Designing a minibinder against a Helotiales ankyrin repeat protein

The target was an ankyrin repeat protein from a fungus of the order Helotiales, possibly just one domain of it. The binding site lay in the C-terminal part of the sequence, across neighboring helices and their loops.

Target sequence: MSFGKPVHQSIAEAVPGNHVDVVEYLLRQNGIEAPLQHRNSRGENVLLLAARLCNPAMFRLLAPRFKEGIHQTDNQKETALVRIIQHSSVSMDRYESAQILLAEGGATGDDCFEDGQ

Starting binder, 80 residues: MSLKEKYEEVLNRIDKKAEENPDLKLPFRFLKLVVMRAEKKPPKILKAVIESVSKLLSKEPSLEEIDKEIEKVQKILNSN

Folding the sequences together gives this model.
């Protein structure tokens, strides 16, 4: 646990670290909404960071919190949905992660294109 | 039927297969997302995707066959 760190730094570490319990705790904290919108030097919000691993449990926690942020793209112009689609591994986790973004996060078919056409 | 109409029909057929086959719902929905990426591709690419997926949908595909179709369509989309 990284006591004393700003909340946006802690969640940005816990998500790619696959620490689902830590993320669940951080999402309950007051003032979490601004950290959820924070973007790193690669243009990534925490939802885009979660797409690196395609863990459905992580997406169940994060996707409902991202109304407008779900359409955001990284510096390569890819949404989280595009990252999941382009992932090389075929797995039920990938299928489930995509469904969670569509069903709970507000993603649409337009998010399956680069740059949100 | 125009190419765009055949494309839209394929998407509808995928939706129907997902509804009819609860155990394969997620794979079919994912296949739909992959097929949607063909919409703005050149007509030759879109036609190839439609033809490949239509052949799959005329069968009762297994999970493995849907998984392989997803990979096949992604390769078609990247072929230029």
């Amino acid at each position: 646990m990284s006591f004393g760190k700003p909340v946006h730094q802690s969640i940005a570490e816990a998500v790619p670290g696959n620490h689902v319990d830590v993320v669940e705790y951080l999402l309950r904290q007051n003032g979490i909404e601004a950290p959820l919108q924070h973007r790193n030097s690669r243009g990534e919000n925490v939802l885009l960071l979660a797409a690196r691993l395609c863990n459905p449990a992580m997406f169940r926690l994060l996707a409902p919190r991202f109304k407008e942020g779900i359409h955001q793209t990284d510096n390569q112009k890819e949404t989280a949905l595009v990252r999941i689609i382009q992932h090389s591994s075929v797995s039920m986790d990938r299928y489930e992660s995509a469904q969670i973004l569509l069903a709970e996060g507000g993603a649409t078919g337009d998010d399956c294109f680069e740059d949100g056409q | 039927m125009s190419l765009k109409e055949k494309y839209e029909e394929v998407l509808n057929r995928i939706d129907k297969k997902a509804e009819e086959n609860p155990d394969l719902k997620l794979p079919f929905r994912f296949l739909k997302l992959v097929v949607m990426r063909a919409e703005k591709k050149p007509p030759k690419i879109l036609k190839a995707v439609i033809e490949s997926v239509s052949k799959l949908l005329s069968k009762e595909p297994s999970l493995e066959e849907i998984d392989k179709e997803i990979e096949k369509v992604q390769k078609i989309l990247n072929s230029n």

The binder met the site with its helices 2 and 4. All structures here were predicted, and each outcome came from comparing computed interfaces, with nothing measured. Each mutant was made from, and judged against, the best design so far, which I call the reference. Substitutions are always in the binder, and the residues they touch belong to the target unless stated otherwise.

The first mutant was p.Phe30Ile, in helix 2, where the phenylalanine lay against Ile84, Ile85, Arg94, Tyr95 and Ala98. Predicted affinity fell sharply. The model could not place this binder with confidence. Isoleucine is hydrophobic too, but a shorter, branched side chain probably could not fill the space of a flat ring.

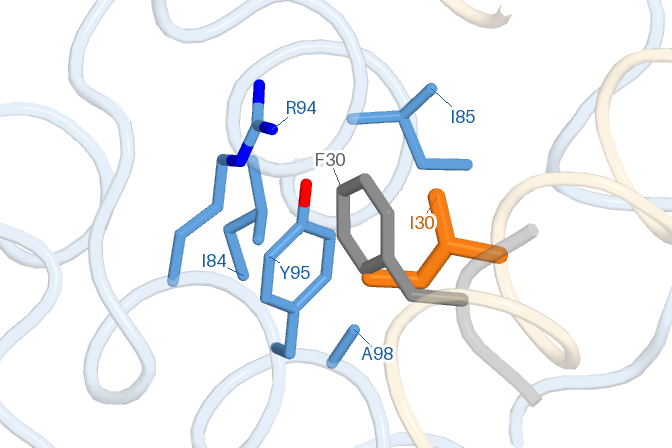
Binder p.Phe30Ile near target Ile84, Ile85, Arg94, Tyr95 and Ala98, with the old side chain gray, the new one orange and target residues blue. Each close-up shows one of several predicted models, with close polar atoms joined by dashes; the text goes by what most predictions agree on, which may be fewer bonds.

Next came p.Arg29Trp together with p.Phe30Tyr. Arg29 had touched and hydrogen-bonded to Gln99, beside the Phe30 pocket. The pair ranked worse. Trp29 still touched Gln99 but made no hydrogen bond, while Tyr30 kept the ring's contacts and added a hydrogen bond to the Ile84 backbone. Elsewhere, binder Ile70 reached Val90 and binder Gln74 reached Ser88, but binder Met36 left Gly109. Burying a hydroxyl may have had a cost, though neither substitution can be blamed separately.

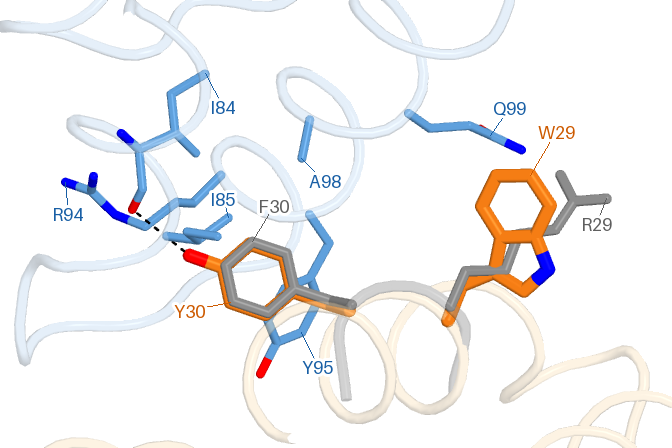
Binder p.Arg29Trp and p.Phe30Tyr with target Ile84, Ile85, Arg94, Tyr95, Ala98 and Gln99.

Further along helix 2, p.Arg37Leu replaced an arginine that touched Gln86 and Cys112, hydrogen-bonded to the Cys112 backbone and formed a salt bridge with Glu114. This was computed to be unfavorable. Leucine nestled against Ile85, Gln86, Cys112 and Phe113, and binder Leu33 and Ile70 picked up Ile85 and Val90, respectively. The extra packing apparently did not repay the loss of both polar interactions.

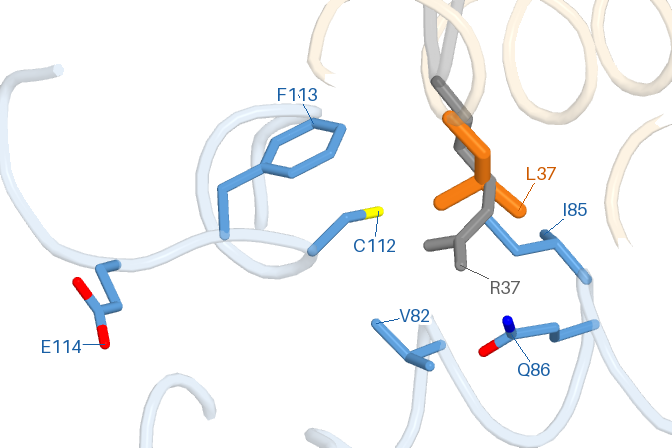
Binder p.Arg37Leu with target Ile85, Gln86, Cys112, Phe113 and Glu114.

In p.Leu26Arg, the helix 2 residue being changed had rested on Met92, Glu96 and Gln99. The result was a predicted loss. Arginine formed a salt bridge with Glu96 but gave up Met92 and Gln99, which suggests that the leucine's snug fit was worth more than a charge pair.

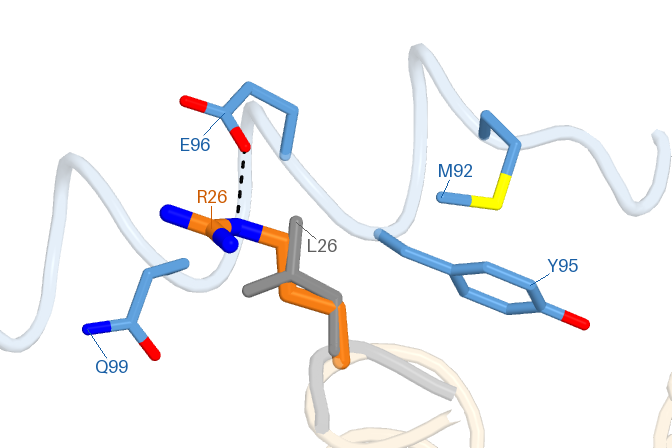
Binder p.Leu26Arg with target Met92, Tyr95, Glu96 and Gln99.

With p.Arg37Glu, the side chain that bonded to Glu114 and the Cys112 backbone had its charge reversed. It ranked far worse, and no reliable binding mode emerged. A carboxylate would be expected to repel Glu114, and it cannot donate a hydrogen bond to a backbone carbonyl.

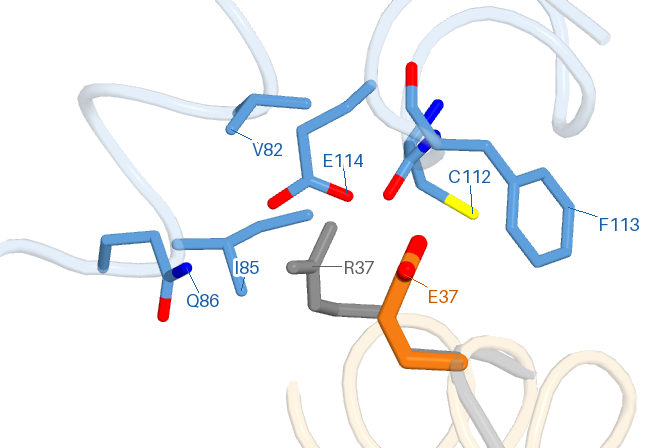
Binder p.Arg37Glu, overlaid on the reference pose, with target Gln86, Cys112, Phe113 and Glu114.

Another mutant combined p.Arg29Lys, at the Gln99 contact, with p.Ile70Arg in helix 4, where isoleucine leaned on Tyr95. Together they were predicted to be very harmful, leaving the binder's placement uncertain. A long, charged side chain beside Tyr95 seems a likelier culprit than the conservative lysine, but the two were not separated.

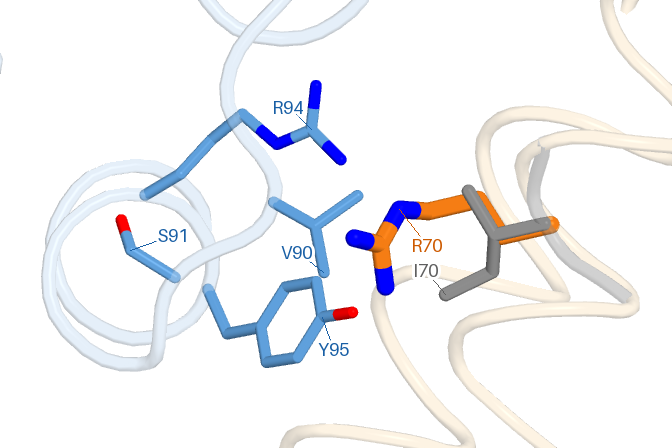
Binder p.Ile70Arg, overlaid on the reference pose, with target Val90, Ser91, Arg94 and Tyr95.

The substitution p.Arg37Phe put an aromatic ring in place of the arginine that reached Gln86, Cys112 and Glu114. Predicted affinity dropped steeply, and the complex could not be modelled with confidence. Like leucine, phenylalanine offers neither a charge nor a hydrogen-bond donor, and its rigid bulk may have fitted poorly as well.

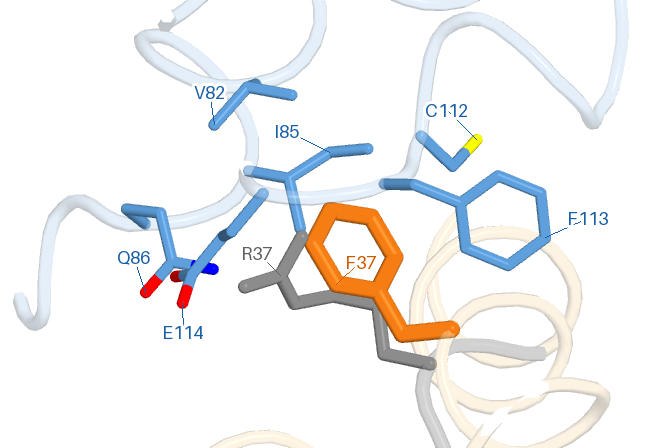
Binder p.Arg37Phe with target Ile85, Gln86, Cys112, Phe113 and Glu114.

Then p.Phe30Met placed a flexible hydrophobic chain where the ring had spanned Ile84, Ile85, Arg94, Tyr95 and Ala98. The predicted loss was large. Methionine kept Ile85, Arg94 and Tyr95 but missed Ile84 and Ala98, although binder Leu33 gained Ile85. As with isoleucine, greasiness without the ring's shape seemed insufficient.

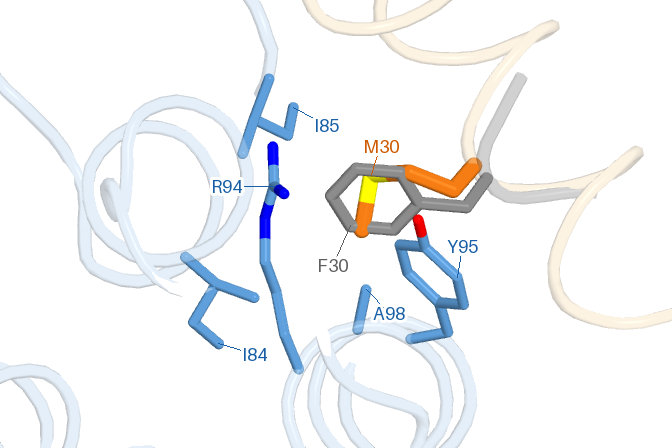
Binder p.Phe30Met with target Ile84, Ile85, Arg94, Tyr95 and Ala98.

In p.Arg29Glu, an acid took the place of the arginine that hydrogen-bonded to Gln99. Predicted affinity rose, and this mutant became the reference. Glu29 only grazed Gln99, so the hydrogen bond had evidently been dispensable. Binder Leu33 gained Ile85, but that had also happened in mutants that ranked worse, so the contacts do not explain the gain.

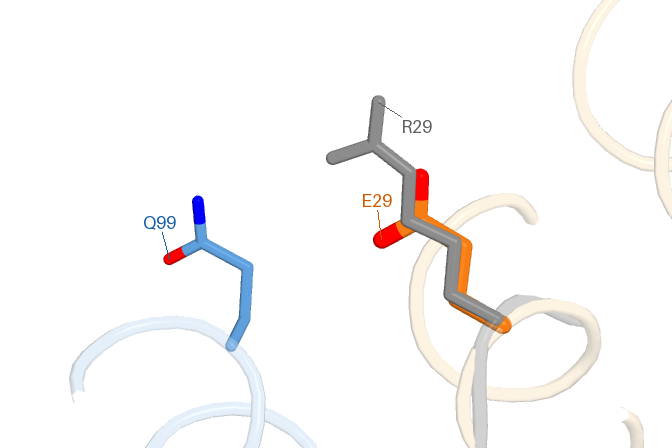
Binder p.Arg29Glu with target Gln99.

At the start of helix 4, p.Leu63Lys changed a leucine that, in the new reference, only brushed Tyr95. It was predicted to be harmless but no help, and was not kept. Lysine lay against Met92. This position was probably peripheral enough to accept either chemistry.

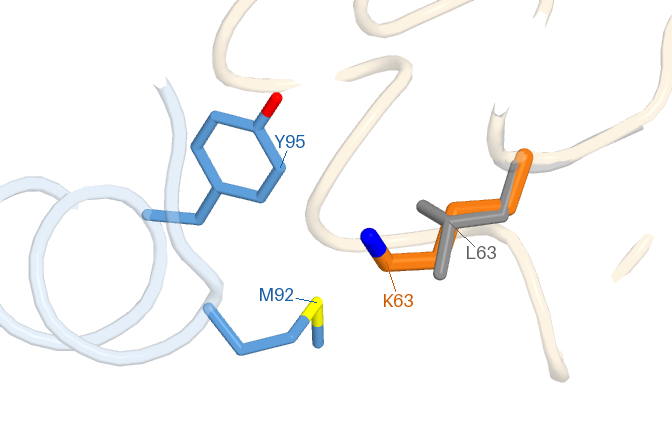
Binder p.Leu63Lys with target Met92 and Tyr95.

The following mutant paired p.Val10Ala in helix 1 with p.Glu71Leu in helix 4. Val10 had no lasting contact with the target, while Glu71 sat against Val90. The combination was computed to be favorable, and both substitutions entered the reference. Ala10 stayed clear of the target and Leu71 kept Val90, while binder Ile70 also reached Val90 and binder Gln74 gained a hydrogen bond to the His87 backbone. Leucine is a more natural neighbor for valine than a charged glutamate, though a contribution from Ala10 cannot be excluded.

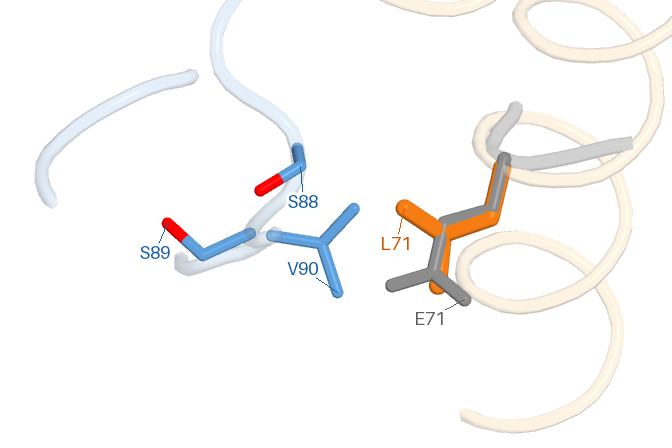
Binder p.Glu71Leu with target Ser88, Ser89 and Val90.

Toward the end of helix 2, p.Lys40Tyr replaced a lysine lying along Phe113 and Gln117. The ranking was essentially unchanged, so the reference stayed. Tyrosine touched the same residues, suggesting that this loop gave a ring no advantage over the lysine's long chain.

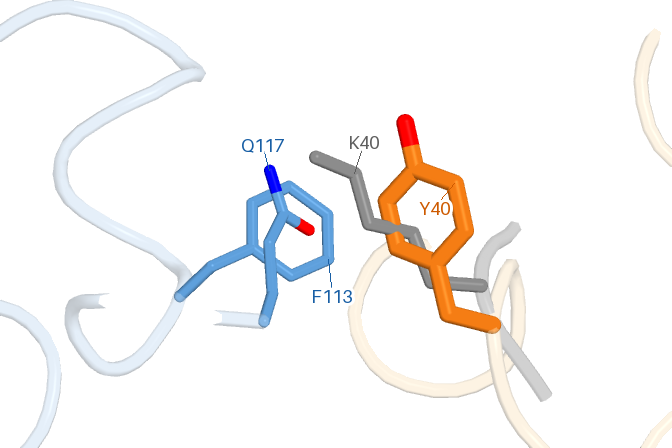
Binder p.Lys40Tyr with target Phe113 and Gln117.

Two tryptophans were introduced by p.Pro27Trp and p.Lys40Trp. Pro27, early in helix 2, was tucked against Met92 and Tyr95, and Lys40 touched Phe113 and Gln117. This mutant ranked much worse and had no dependable docked position. Since position 40 had accepted tyrosine, crowding in the proline's small space is the more plausible cause, though it was not tested alone.

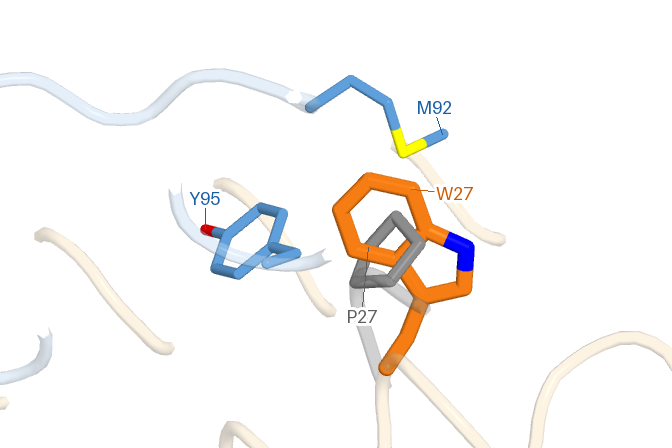
Binder p.Pro27Trp with target Met92 and Tyr95.

In helix 4, p.Val73Ala trimmed a valine that made no consistent contact with the target. This was a predicted gain, and it was carried into the reference. Alanine made no steady contact either, so direct contacts offer no explanation. Its greater helix propensity, or a shift in the binder's own packing, may have been responsible.

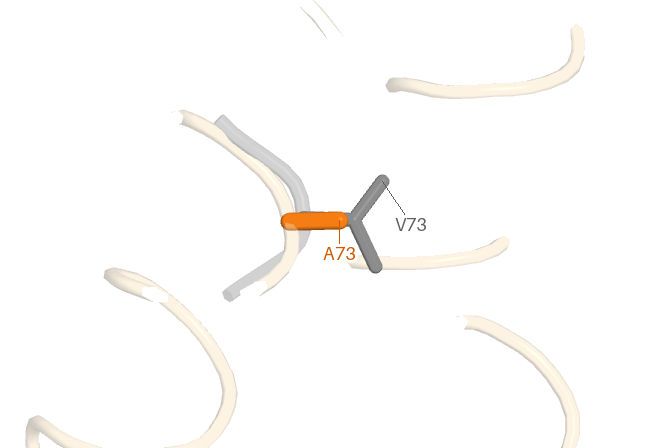
Binder p.Val73Ala, with no target residue close enough to be drawn.

The substitution p.Glu39Asp shortened a helix 2 side chain that just skimmed Phe113. Predicted affinity held about level, and the change was not adopted. Aspartate had no stable contact with the target, so that faint touch had probably contributed little.

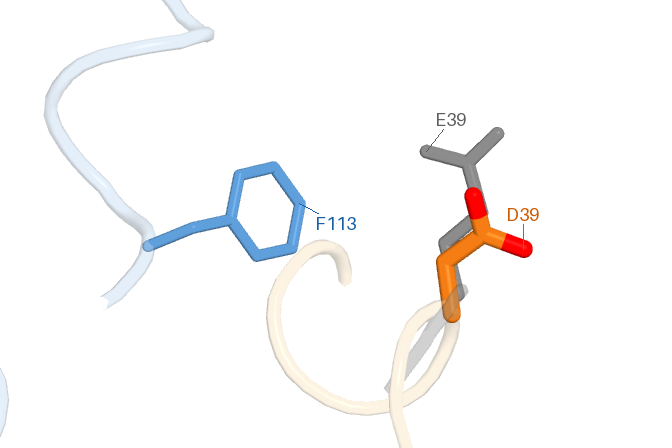
Binder p.Glu39Asp with target Phe113.

Next, p.Lys40Arg was combined with p.Lys75Glu. Lys40 touched Phe113 and Gln117 and by now also hydrogen-bonded to the Gln117 backbone, whereas Lys75 in helix 4 had no regular target contact. The pair was computed to be neutral and was left behind. Arg40 kept Phe113 but lost Gln117, Glu75 stayed off the interface, and binder Arg37 gained packing against Cys112. Unless opposing effects cancelled, the link to Gln117 mattered little.

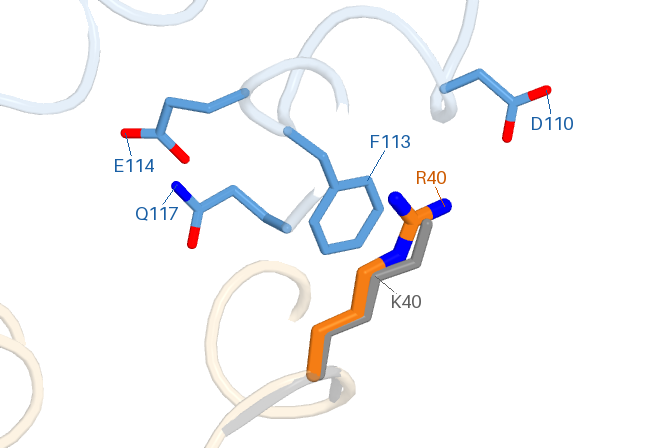
Binder p.Lys40Arg with target Asp110, Phe113, Glu114 and Gln117.

With p.Phe30Asp, a small acid replaced the ring seated among Ile84, Ile85, Arg94, Tyr95 and Ala98. It was computed to be strongly unfavorable, and the model settled on no trustworthy arrangement. Even with Arg94 nearby, aspartate would likely leave a cavity and bury a charge in largely nonpolar surroundings.

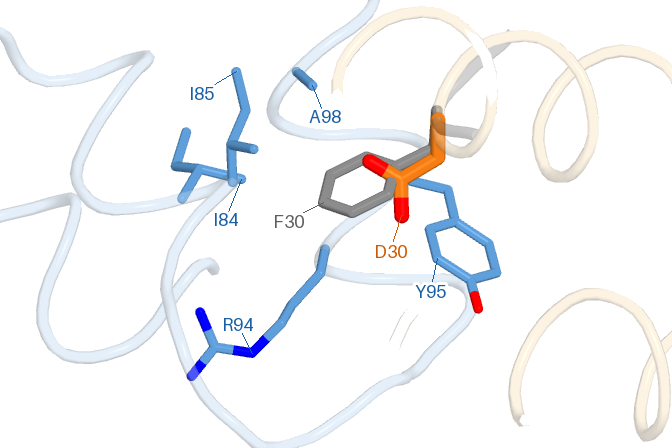
Binder p.Phe30Asp, overlaid on the reference pose, with target Ile84, Ile85, Arg94, Tyr95 and Ala98.

In helix 4, p.Asp67Val changed an aspartate that touched Val90 and Tyr95 and hydrogen-bonded to the latter. Predicted affinity fell a long way, with no confidently placed complex. Valine cannot accept a hydrogen bond from the tyrosine hydroxyl, and its branching suits helices poorly, so either effect could have contributed.

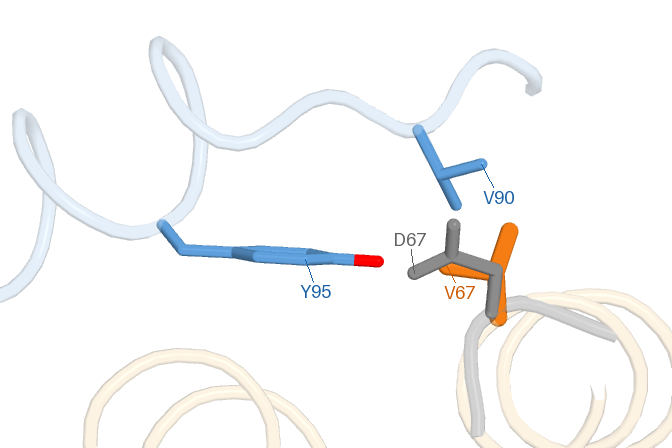
Binder p.Asp67Val, overlaid on the reference pose, with target Val90 and Tyr95.

The best design overall carried p.Val10Ala, p.Arg29Glu, p.Glu71Leu and p.Val73Ala. It ranked far better than the starting binder, and its interface was predicted with confidence.

Final sequence: MSLKEKYEEALNRIDKKAEENPDLKLPFEFLKLVVMRAEKKPPKILKAVIESVSKLLSKEPSLEEIDKEILKAQKILNSN

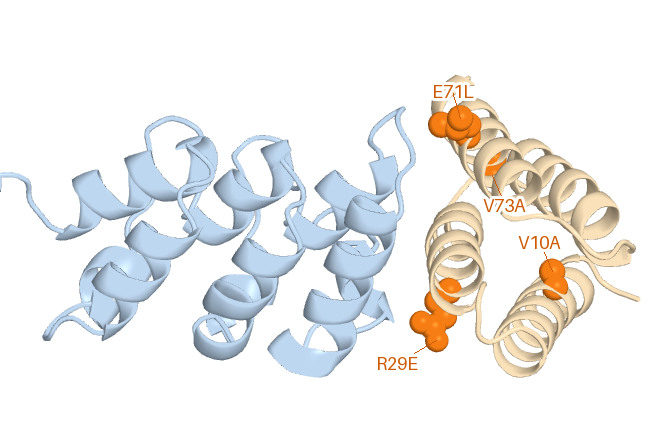
The final complex, with the target pale blue, the binder pale orange and the side chains that differ from the start as orange spheres.

For this target, the predictions favored a binder with phenylalanine at position 30, filling the pocket of Ile84, Ile85, Arg94, Tyr95 and Ala98. They also favored arginine at 37, for Glu114 and the Cys112 backbone, and aspartate at 67, to hydrogen-bond with Tyr95. Around these, the preferred packing was nonpolar, with Leu26 against Met92 and, on less direct evidence, a compact Pro27 and Ile70 against Tyr95 and Leu71 against Val90. In the final model, binder Leu33 also covered Ile85 and Leu102, and binder Gln74 bonded to the Ile85 and His87 backbone, though neither was varied. Glutamate at 29 and alanine at 73 were preferred for reasons the contacts did not reveal, while positions 39, 40 and 63 tolerated some change.

The predictions argued against nonaromatic replacements at 30, against giving up the polar interactions at 37 or 67, and against trading the packing at 26 for a salt bridge. More tentatively, they also disfavored bulk at 27 and a positive charge at 70.